# Substitutions in a minibinder against a bacterial gamma-glutamylcyclotransferase

The target is a bacterial gamma-glutamylcyclotransferase, or possibly one domain of it. The site consists mostly of strands, bordered by a helix and the N-terminal loop, and it mixes nonpolar and charged side chains.

Target sequence: MEDNLAEQVTIFFYGLFMDPEALEAKGLRPSRSRQAYVERFALILGARATLRPGGEGRVYGTIMRLTHAEVDQLYSEPSVAAYRPEPVLARLTDGTAELALCFNLPVAPQGPIGNPEYAAALQAVARKIGLPDEYIAEISR

The binder has 63 residues and meets the site with two helices and the loop between them.

Starting binder sequence: NAKYEGMGKKQRKKEMARDEHIAQIKELFIAMKYISNKKLDKGDKLKLLRELLKFLISIAKKL

Folding the sequences together gives this model.
């Protein structure tokens, strides 16, 4: 019944969705969750998190596989409906790289630069899933 | 993995890298299919598909 809807795409998550338990709590069934990072991106924290290309930095997160319907469901919520997919090359700890989509805001966040409450929540998730301590320390700077 | 058994070290690394790039191409086509079906502005959709094409060309050069 769901075979053609079961085709899965790889997503790189770098915000609060990078915890697979958070997606499971929303009724989704992510699979093959693995720690990953992208090169030459900066994490920008406004009202929501986004990536911007540039610099020599890394942004850590998680790649997961979700069905196309699950991805659409996840990003249909009003709070994240402005995100748009972009391709990235996600690197794994074993040195291999996988093509993934990541969801970013196409328009620069308006309002204050930084978001201490979001940064603290993101640090807690990053710590929970075992991202590098050096990266976790950089999230709130 | 049985596919690589019997190969020398250099041949095994070469075949593993080739298989990695083939897998990236398969994921790229899945991503293209997803983007093609998404409700996006036509210009945004074309920009995203162009970016995926750049990844394809880059991977093809490594084969």
């Amino acid at each position: 019944m769901e075979d053609n809807l079961a085709e899965q795409v790889t997503i790189f998550f770098y915000g609060l969705f990078m915890d697979p338990e958070a997606l499971e709590a929303k009724g989704l069934r992510p699979s093959r969750s693995r720690q990953a990072y992208v090169e030459r991106f900066a994490l920008i924290l406004g009202a929501r998190a986004t990536l911007r290309p540039g610099g020599e930095g890394r942004v850590y997160g998680t790649i997961m596989r979700l069905t196309h319907a699950e991805v659409d469901q996840l990003y249909s919520e009003p709070s994240v409906a402005a995100y748009r997919p972009e391709p990235v090359l996600a690197r794994l700890t074993d040195g291999t790289a996988e093509l993934a989509l990541c969801f970013n805001l196409p328009v620069a966040p308006q309002g204050p630069i930084g978001n201490p409450e979001y940064a603290a929540a993101l640090q807690a998730v990053a710590r929970k899933i075992g991202l590098p301590d050096e990266y976790i320390a950089e999230i709130s700077r | 993995n049985a596919k690589y058994e019997g190969m020398g070290k250099k041949q095994r690394k070469k075949e593993m890298a080739r298989d990695e790039h083939i897998a990236q191409i398969k994921e790229l086509f899945i991503a293209m299919k997803y983007i093609s079906n998404k409700k996006l502005d036509k210009g945004d959709k074309l920009k995203l598909l162009r970016e995926l094409l750049k990844f394809l060309i880059s991977i093809a050069k490594k084969l």

All structures and binding outcomes reported here are computed predictions, not measurements. Each step makes one or two substitutions in the incumbent, the best binder so far, and ranks the resulting variant against it.

Step 1. Glu27→Trp and Leu52→Met are made together. Glu27, in the first helix, forms a hydrogen bond with target Thr10 and a salt bridge with Arg65, and lies against Leu99. Leu52, in the second helix, touches target Pro87. The variant is predicted to engage the target far less strongly than the starting design, which remains the incumbent. No reliable binding arrangement emerges. A bulky indole probably cannot replace the carboxylate's polar interactions, although the two substitutions are not tested separately.

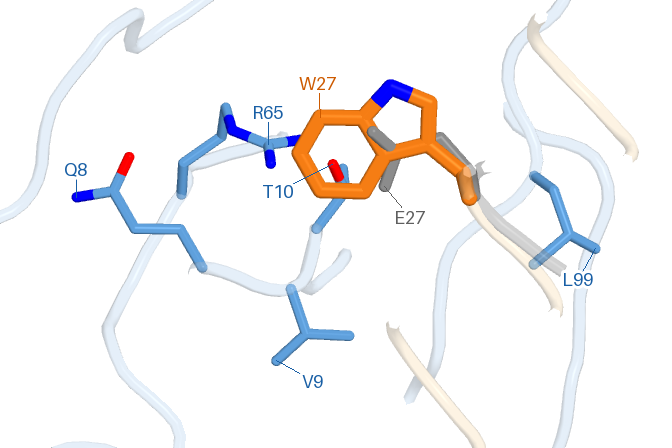
Glu27→Trp laid onto the earlier design's pose, with the old side chain gray, the new one orange and target residues, including Thr10, Arg65 and Leu99, blue. These views use one predicted model apiece and draw its polar contacts as dashes; the description keeps to bonds found in a majority of the models.

Step 2. Gly8→Ser and Lys38→Ser alter two loop positions. Gly8 has no persistent target contact, while Lys38 forms a salt bridge with target Asp72. The pair is computed to be affinity-enhancing, and both substitutions are carried forward. Neither serine contacts the target consistently, but binder Leu40 now rests on target Pro85. The connecting loop may settle in a way that offsets the lost salt bridge, though neither substitution can be credited alone.

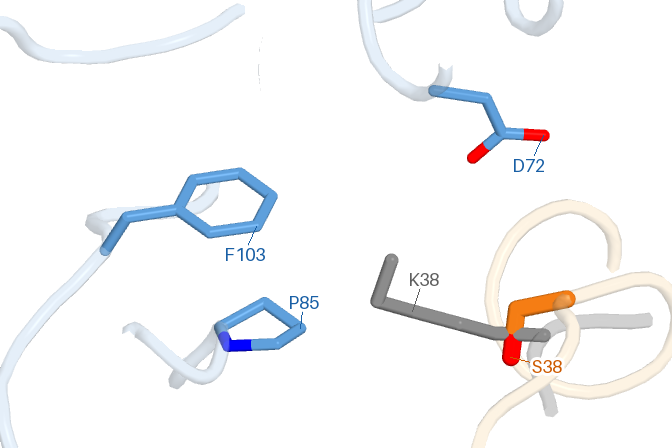
Lys38→Ser, with target Asp72, Pro85 and Phe103.

Step 3. Leu52→Phe and Phe55→Tyr enlarge neighbors on the second helix. Leu52 touches target Pro87, and Phe55 covers target Pro87, Val88, Leu89 and Leu99. When both are introduced, the modelled complex is weaker, and the incumbent stays. Phe52 adds target Glu86 and Leu101, but Tyr55 loses Val88 and Leu89. Binder Gln24 gains target Leu99, and binder Glu51 leaves Pro87. The hydroxyl may suit this nonpolar patch poorly, or the two rings may crowd each other.

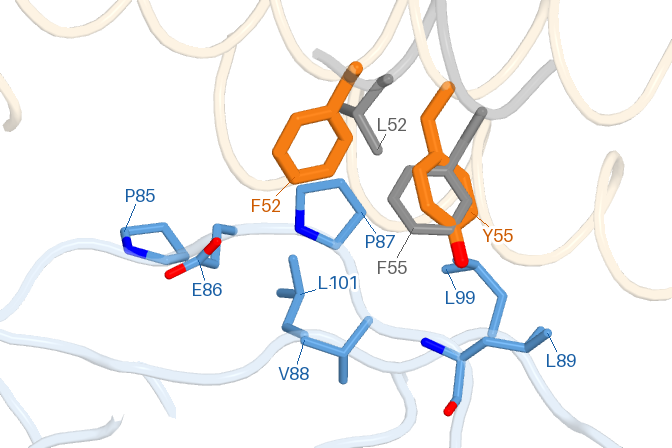
Leu52→Phe and Phe55→Tyr, with target Pro85 through Leu89, Leu99 and Leu101.

Step 4. Phe55→Met replaces the ring over target Pro87, Val88, Leu89 and Leu99 with a flexible nonpolar chain. Against the incumbent, it is predicted to make a better binder, and it is kept. In this model Met55 retains all those partners except Val88, and binder Tyr34 packs less closely against target Asp72. The contacts alone do not explain the gain, but methionine may conform to the patch more easily than a rigid ring.

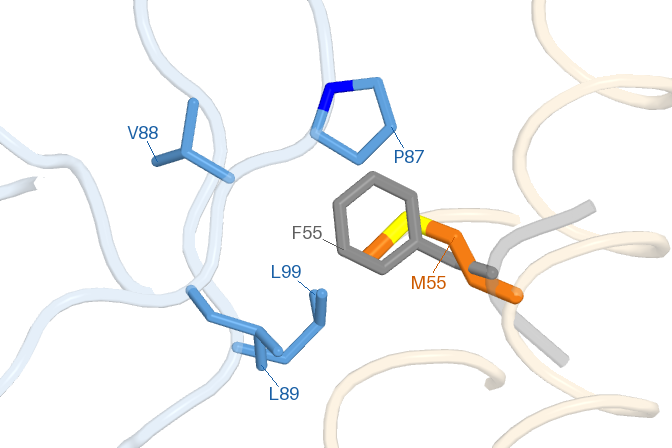
Phe55→Met, with target Pro87, Val88, Leu89 and Leu99.

Step 5. Leu52→His places a small polar ring where leucine touches target Pro87. The variant is predicted to engage the target more strongly than the incumbent and takes its place. His52 still touches Pro87, while binder Asp44 and Leu48 reach target Arg84, and binder Tyr34 recovers its packing against target Asp72. The benefit may therefore be indirect, arising from the way the second helix sits.

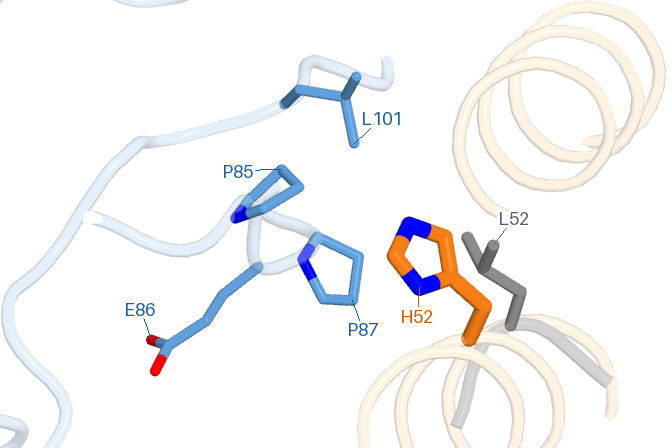
Leu52→His, with target Pro85, Glu86, Pro87 and Leu101.

Step 6. Leu48→Ser shortens a second-helix residue that lies against target Arg84 and Pro85. The substitution is modelled as affinity-neutral and is not retained. Ser48 gives up that packing and forms a hydrogen bond with the Pro85 backbone, which plausibly compensates.

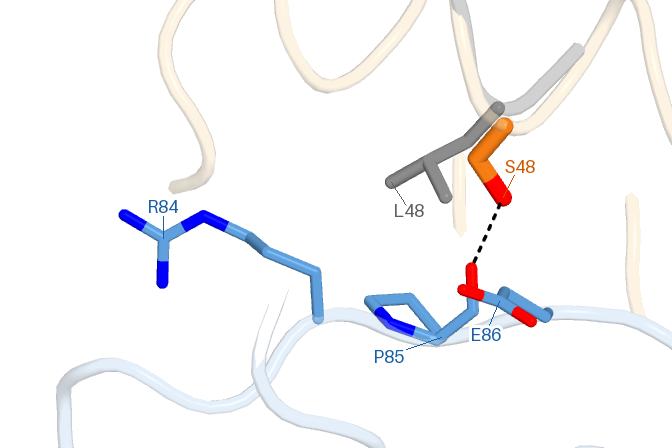
Leu48→Ser, with target Arg84, Pro85 and Glu86.

Step 7. Ser38→Lys restores the original loop residue, alongside Glu51→Ser in the second helix. Ser38 has no regular partner, and Glu51 touches target Pro87. With both introduced, the predicted complex is about as tight as before, so the incumbent stands. Lys38 re-forms its salt bridge with target Asp72, and Ser51 still meets Pro87. Binder Lys33 gains target Met1, while binder Asp44 loses its packing on target Arg84. The restored bridge seems to offer little net benefit in this combination.

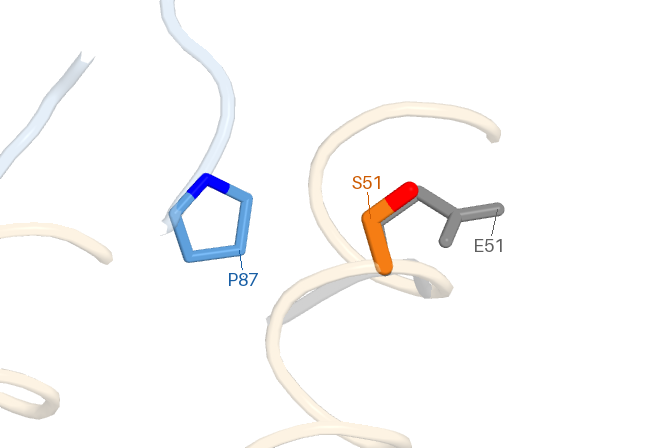
Glu51→Ser, with target Pro87.

Step 8. Ile35→Val removes one carbon from a first-helix residue resting on target Pro85. It is predicted to leave binding essentially unchanged, and Ile35 stays. Val35 only grazes the proline, suggesting that close packing from this position contributes little.

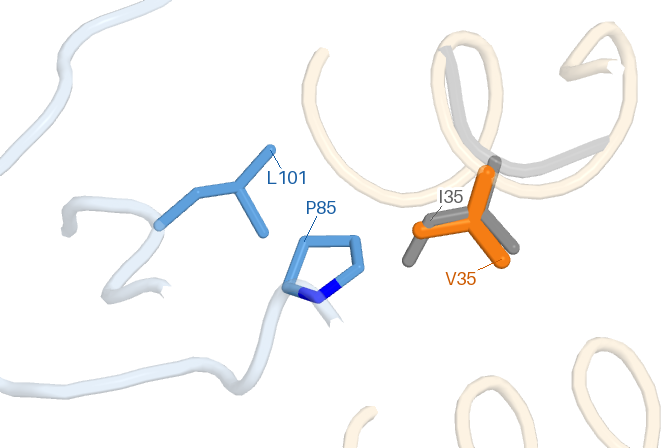
Ile35→Val, with target Pro85 and Leu101.

Step 9. Leu40→Glu is paired with Ile59→Met. Leu40, in the loop, lies against target Arg84 and Pro85, whereas Ile59, in the second helix, just brushes target Leu89. The variant is expected to engage the target far less strongly and is discarded. It cannot be placed on the target with confidence. A charge at a packed nonpolar position is the likelier cause, even with an arginine nearby, but a contribution from Met59 is not excluded.

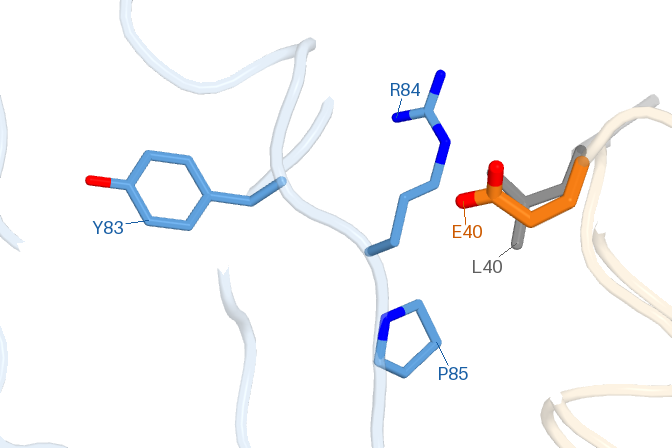
Leu40→Glu, with target Tyr83, Arg84 and Pro85.

Step 10. Asn37→Gly removes a side chain at the end of the first helix that has only glancing contact with target Met1 and Asn4. The computed effect is affinity-neutral, and the incumbent is kept. Gly37 has no lasting contact, binder Ile30 leaves target Glu7, and binder Met55 leaves target Leu89. The asparagine appears dispensable, and glycine may be tolerated because the helix ends here.

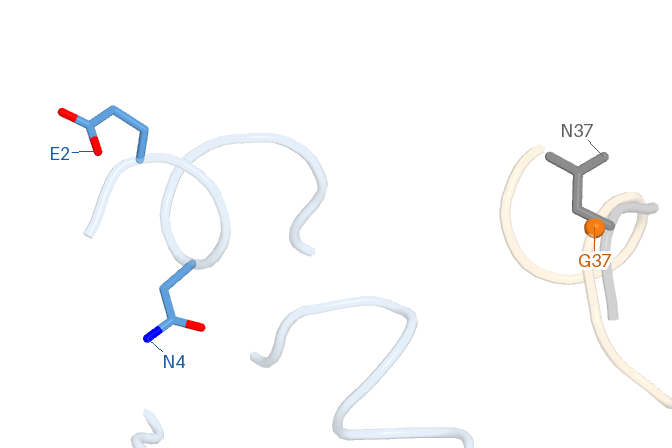
Asn37→Gly, with target Glu2 and Asn4.

Step 11. Tyr34→Thr replaces a first-helix ring that nestles among target His68, Val71, Asp72 and Leu101 and hydrogen-bonds to Asp72. When it is introduced, the modelled complex is far weaker, so Tyr34 stays. The model gives no dependable placement from which to read contacts. Threonine has a hydroxyl but is probably too short to fill this space or reach Asp72.

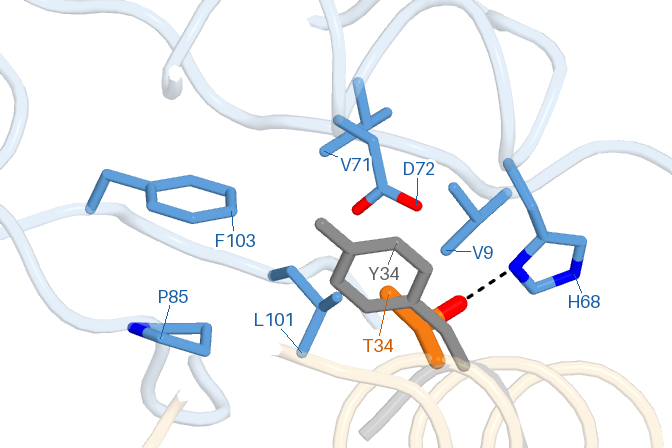
Tyr34→Thr, with target residues including His68, Val71, Asp72 and Leu101.

Step 12. Glu20→Met changes a first-helix residue that touches target Thr96 and hydrogen-bonds to the Ala97 backbone. Against the incumbent, it is predicted to give an equivalent binder and is not adopted. Met20 keeps Thr96 without the hydrogen bond, and binder Asn37 gains target Asp3. Packing alone seems sufficient at position 20.

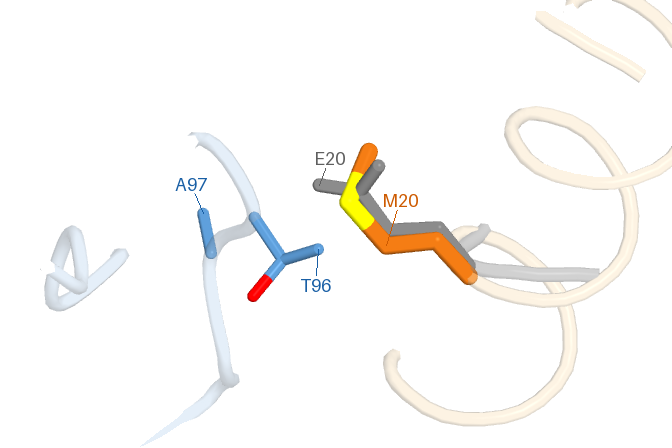
Glu20→Met, with target Thr96 and Ala97.

Step 13. Tyr34→Leu puts an aliphatic side chain in place of the ring that contacts target His68, Val71, Asp72 and Leu101. The variant is predicted to engage the target far less strongly and is set aside. As with threonine, its position on the target is uncertain. Nonpolar character alone appears insufficient: the site probably needs tyrosine's ring, its hydrogen bond to Asp72, or both.

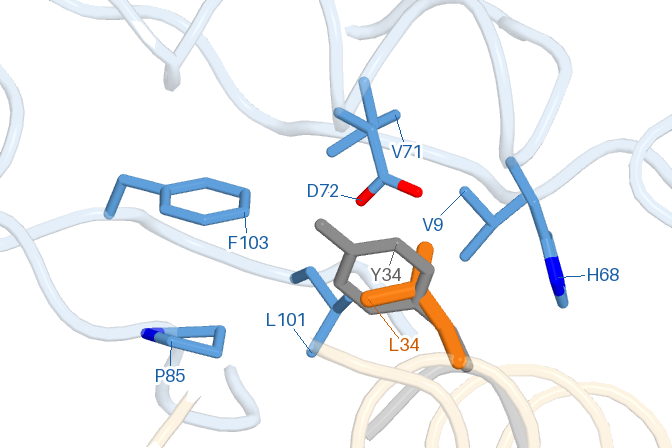
Tyr34→Leu, with target residues including His68, Val71, Asp72 and Leu101.

Step 14. Asn37→Arg lengthens the residue that skims target Met1 and Asn4 and gives it a positive charge. The substitution is predicted to be affinity-neutral, and Asn37 remains. Arg37 lies against target Asp3 and hydrogen-bonds to His68. These peripheral contacts may only repay the cost of ordering a long, flexible side chain.

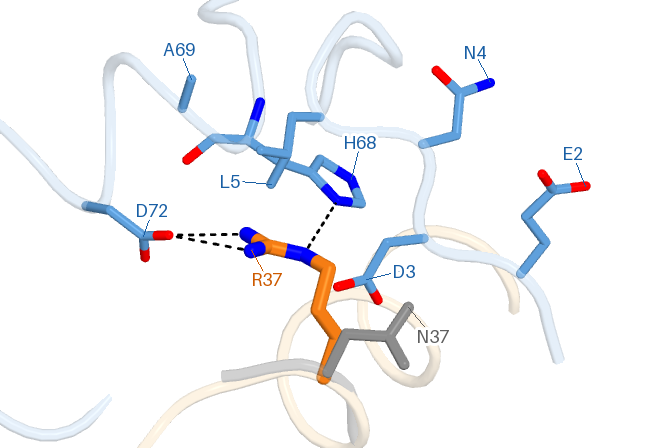
Asn37→Arg, with target residues including Asp3, Asn4, His68 and Asp72.

Step 15. Gln24→Met exchanges an amide for a thioether in the first helix. Gln24 touches target Leu89 and hydrogen-bonds to the Ala97 backbone. With methionine introduced, the computed complex is far weaker, and the incumbent stays. Met24 touches both residues but makes no hydrogen bond, and binder Glu20 loses its packing on target Thr96. The amide's bond probably anchors this part of the helix, and it seems to matter much more than the one from position 20.

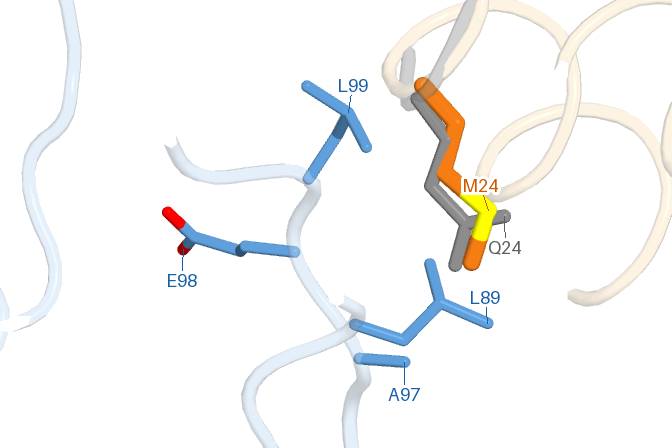
Gln24→Met, with target Leu89, Ala97, Glu98 and Leu99.

Step 16. Leu53→Ile changes the branching of a second-helix residue with no sustained target contact. It is expected to leave binding about the same and is not carried forward. Ile53 also stays clear of the target, which likely explains the tolerance.

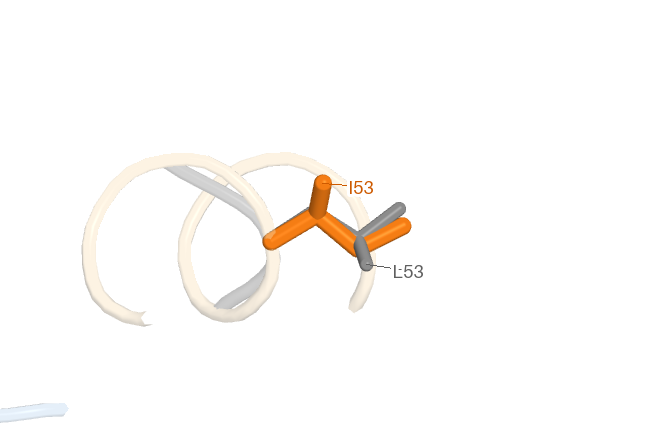
Leu53→Ile, with no target residue close enough to be drawn.

Step 17. Ile35→Leu reshapes the side chain resting on target Pro85. The variant is predicted to engage the target about as strongly as the incumbent, which is retained. Leu35 scarcely reaches Pro85, binder His52 gains target Leu101, and binder Glu51 loses target Pro87. Together with the valine result, this suggests that the exact aliphatic shape matters little here.

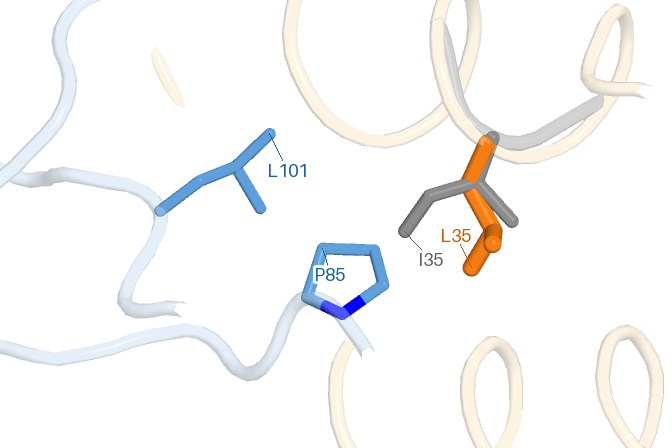
Ile35→Leu, with target Pro85 and Leu101.

Step 18. Leu40→Ser and Glu51→Tyr are made together. Leu40 lies against target Arg84 and Pro85, and Glu51 against target Pro87. The pair is computed to be affinity-reducing and is not kept. Tyr51 touches target Glu86 as well as Pro87, but Ser40 holds no contact, and binder Asp44 loses its packing on Arg84. Loss of the leucine is a plausible cause, consistent with step 9, although neither step isolates it.

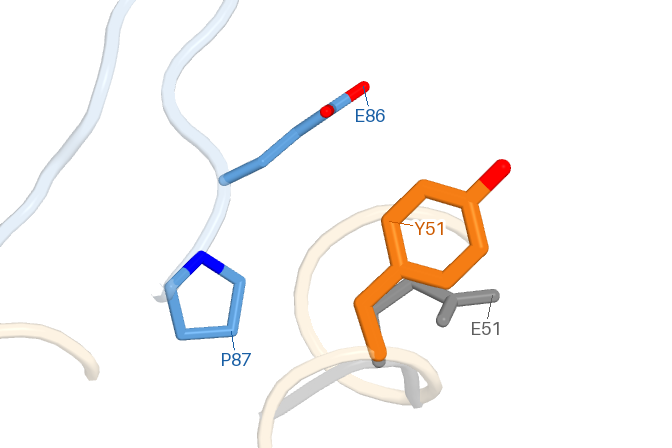
Glu51→Tyr, with target Glu86 and Pro87.

The best design overall is the variant from step 5, carrying Gly8→Ser, Lys38→Ser, Leu52→His and Phe55→Met. Its predicted binding ranks far above that of the start, and its interface is modelled with confidence. In the final model, binder Asp44 forms a salt bridge with target Arg84, and binder Met55 covers target Pro87, Val88 and Leu89.

Final binder sequence: NAKYEGMSKKQRKKEMARDEHIAQIKELFIAMKYISNSKLDKGDKLKLLREHLKMLISIAKKL

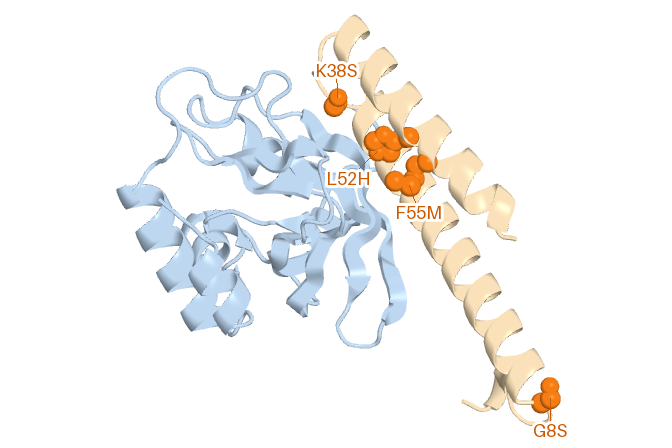
The whole final complex, with the target pale blue, the binder pale orange and the side chains that differ from the start as orange spheres.

Against this target, the predictions favor a first helix with well-placed hydrogen-bonding groups. The clearest cases are tyrosine at binder position 34, fitted against target His68, Val71, Asp72 and Leu101, and glutamine at 24, bonded to the target's Ala97 backbone. Paired substitutions also point, less firmly, to glutamate at 27 for target Thr10 and Arg65, and to leucine at loop position 40 for target Arg84 and Pro85. On the second helix, the predictions prefer flexible, nonpolar methionine at 55 and histidine at 52, both beside target Pro87.

They disfavor threonine or leucine at binder position 34, methionine at 24 and the combination of Phe52 with Tyr55, and probably also tryptophan at 27 and polar residues at 40. Positions 20, 35, 37, 48 and 53 tolerate the substitutions tried, and extra polar contacts from 37 or 38 bring no predicted gain in affinity.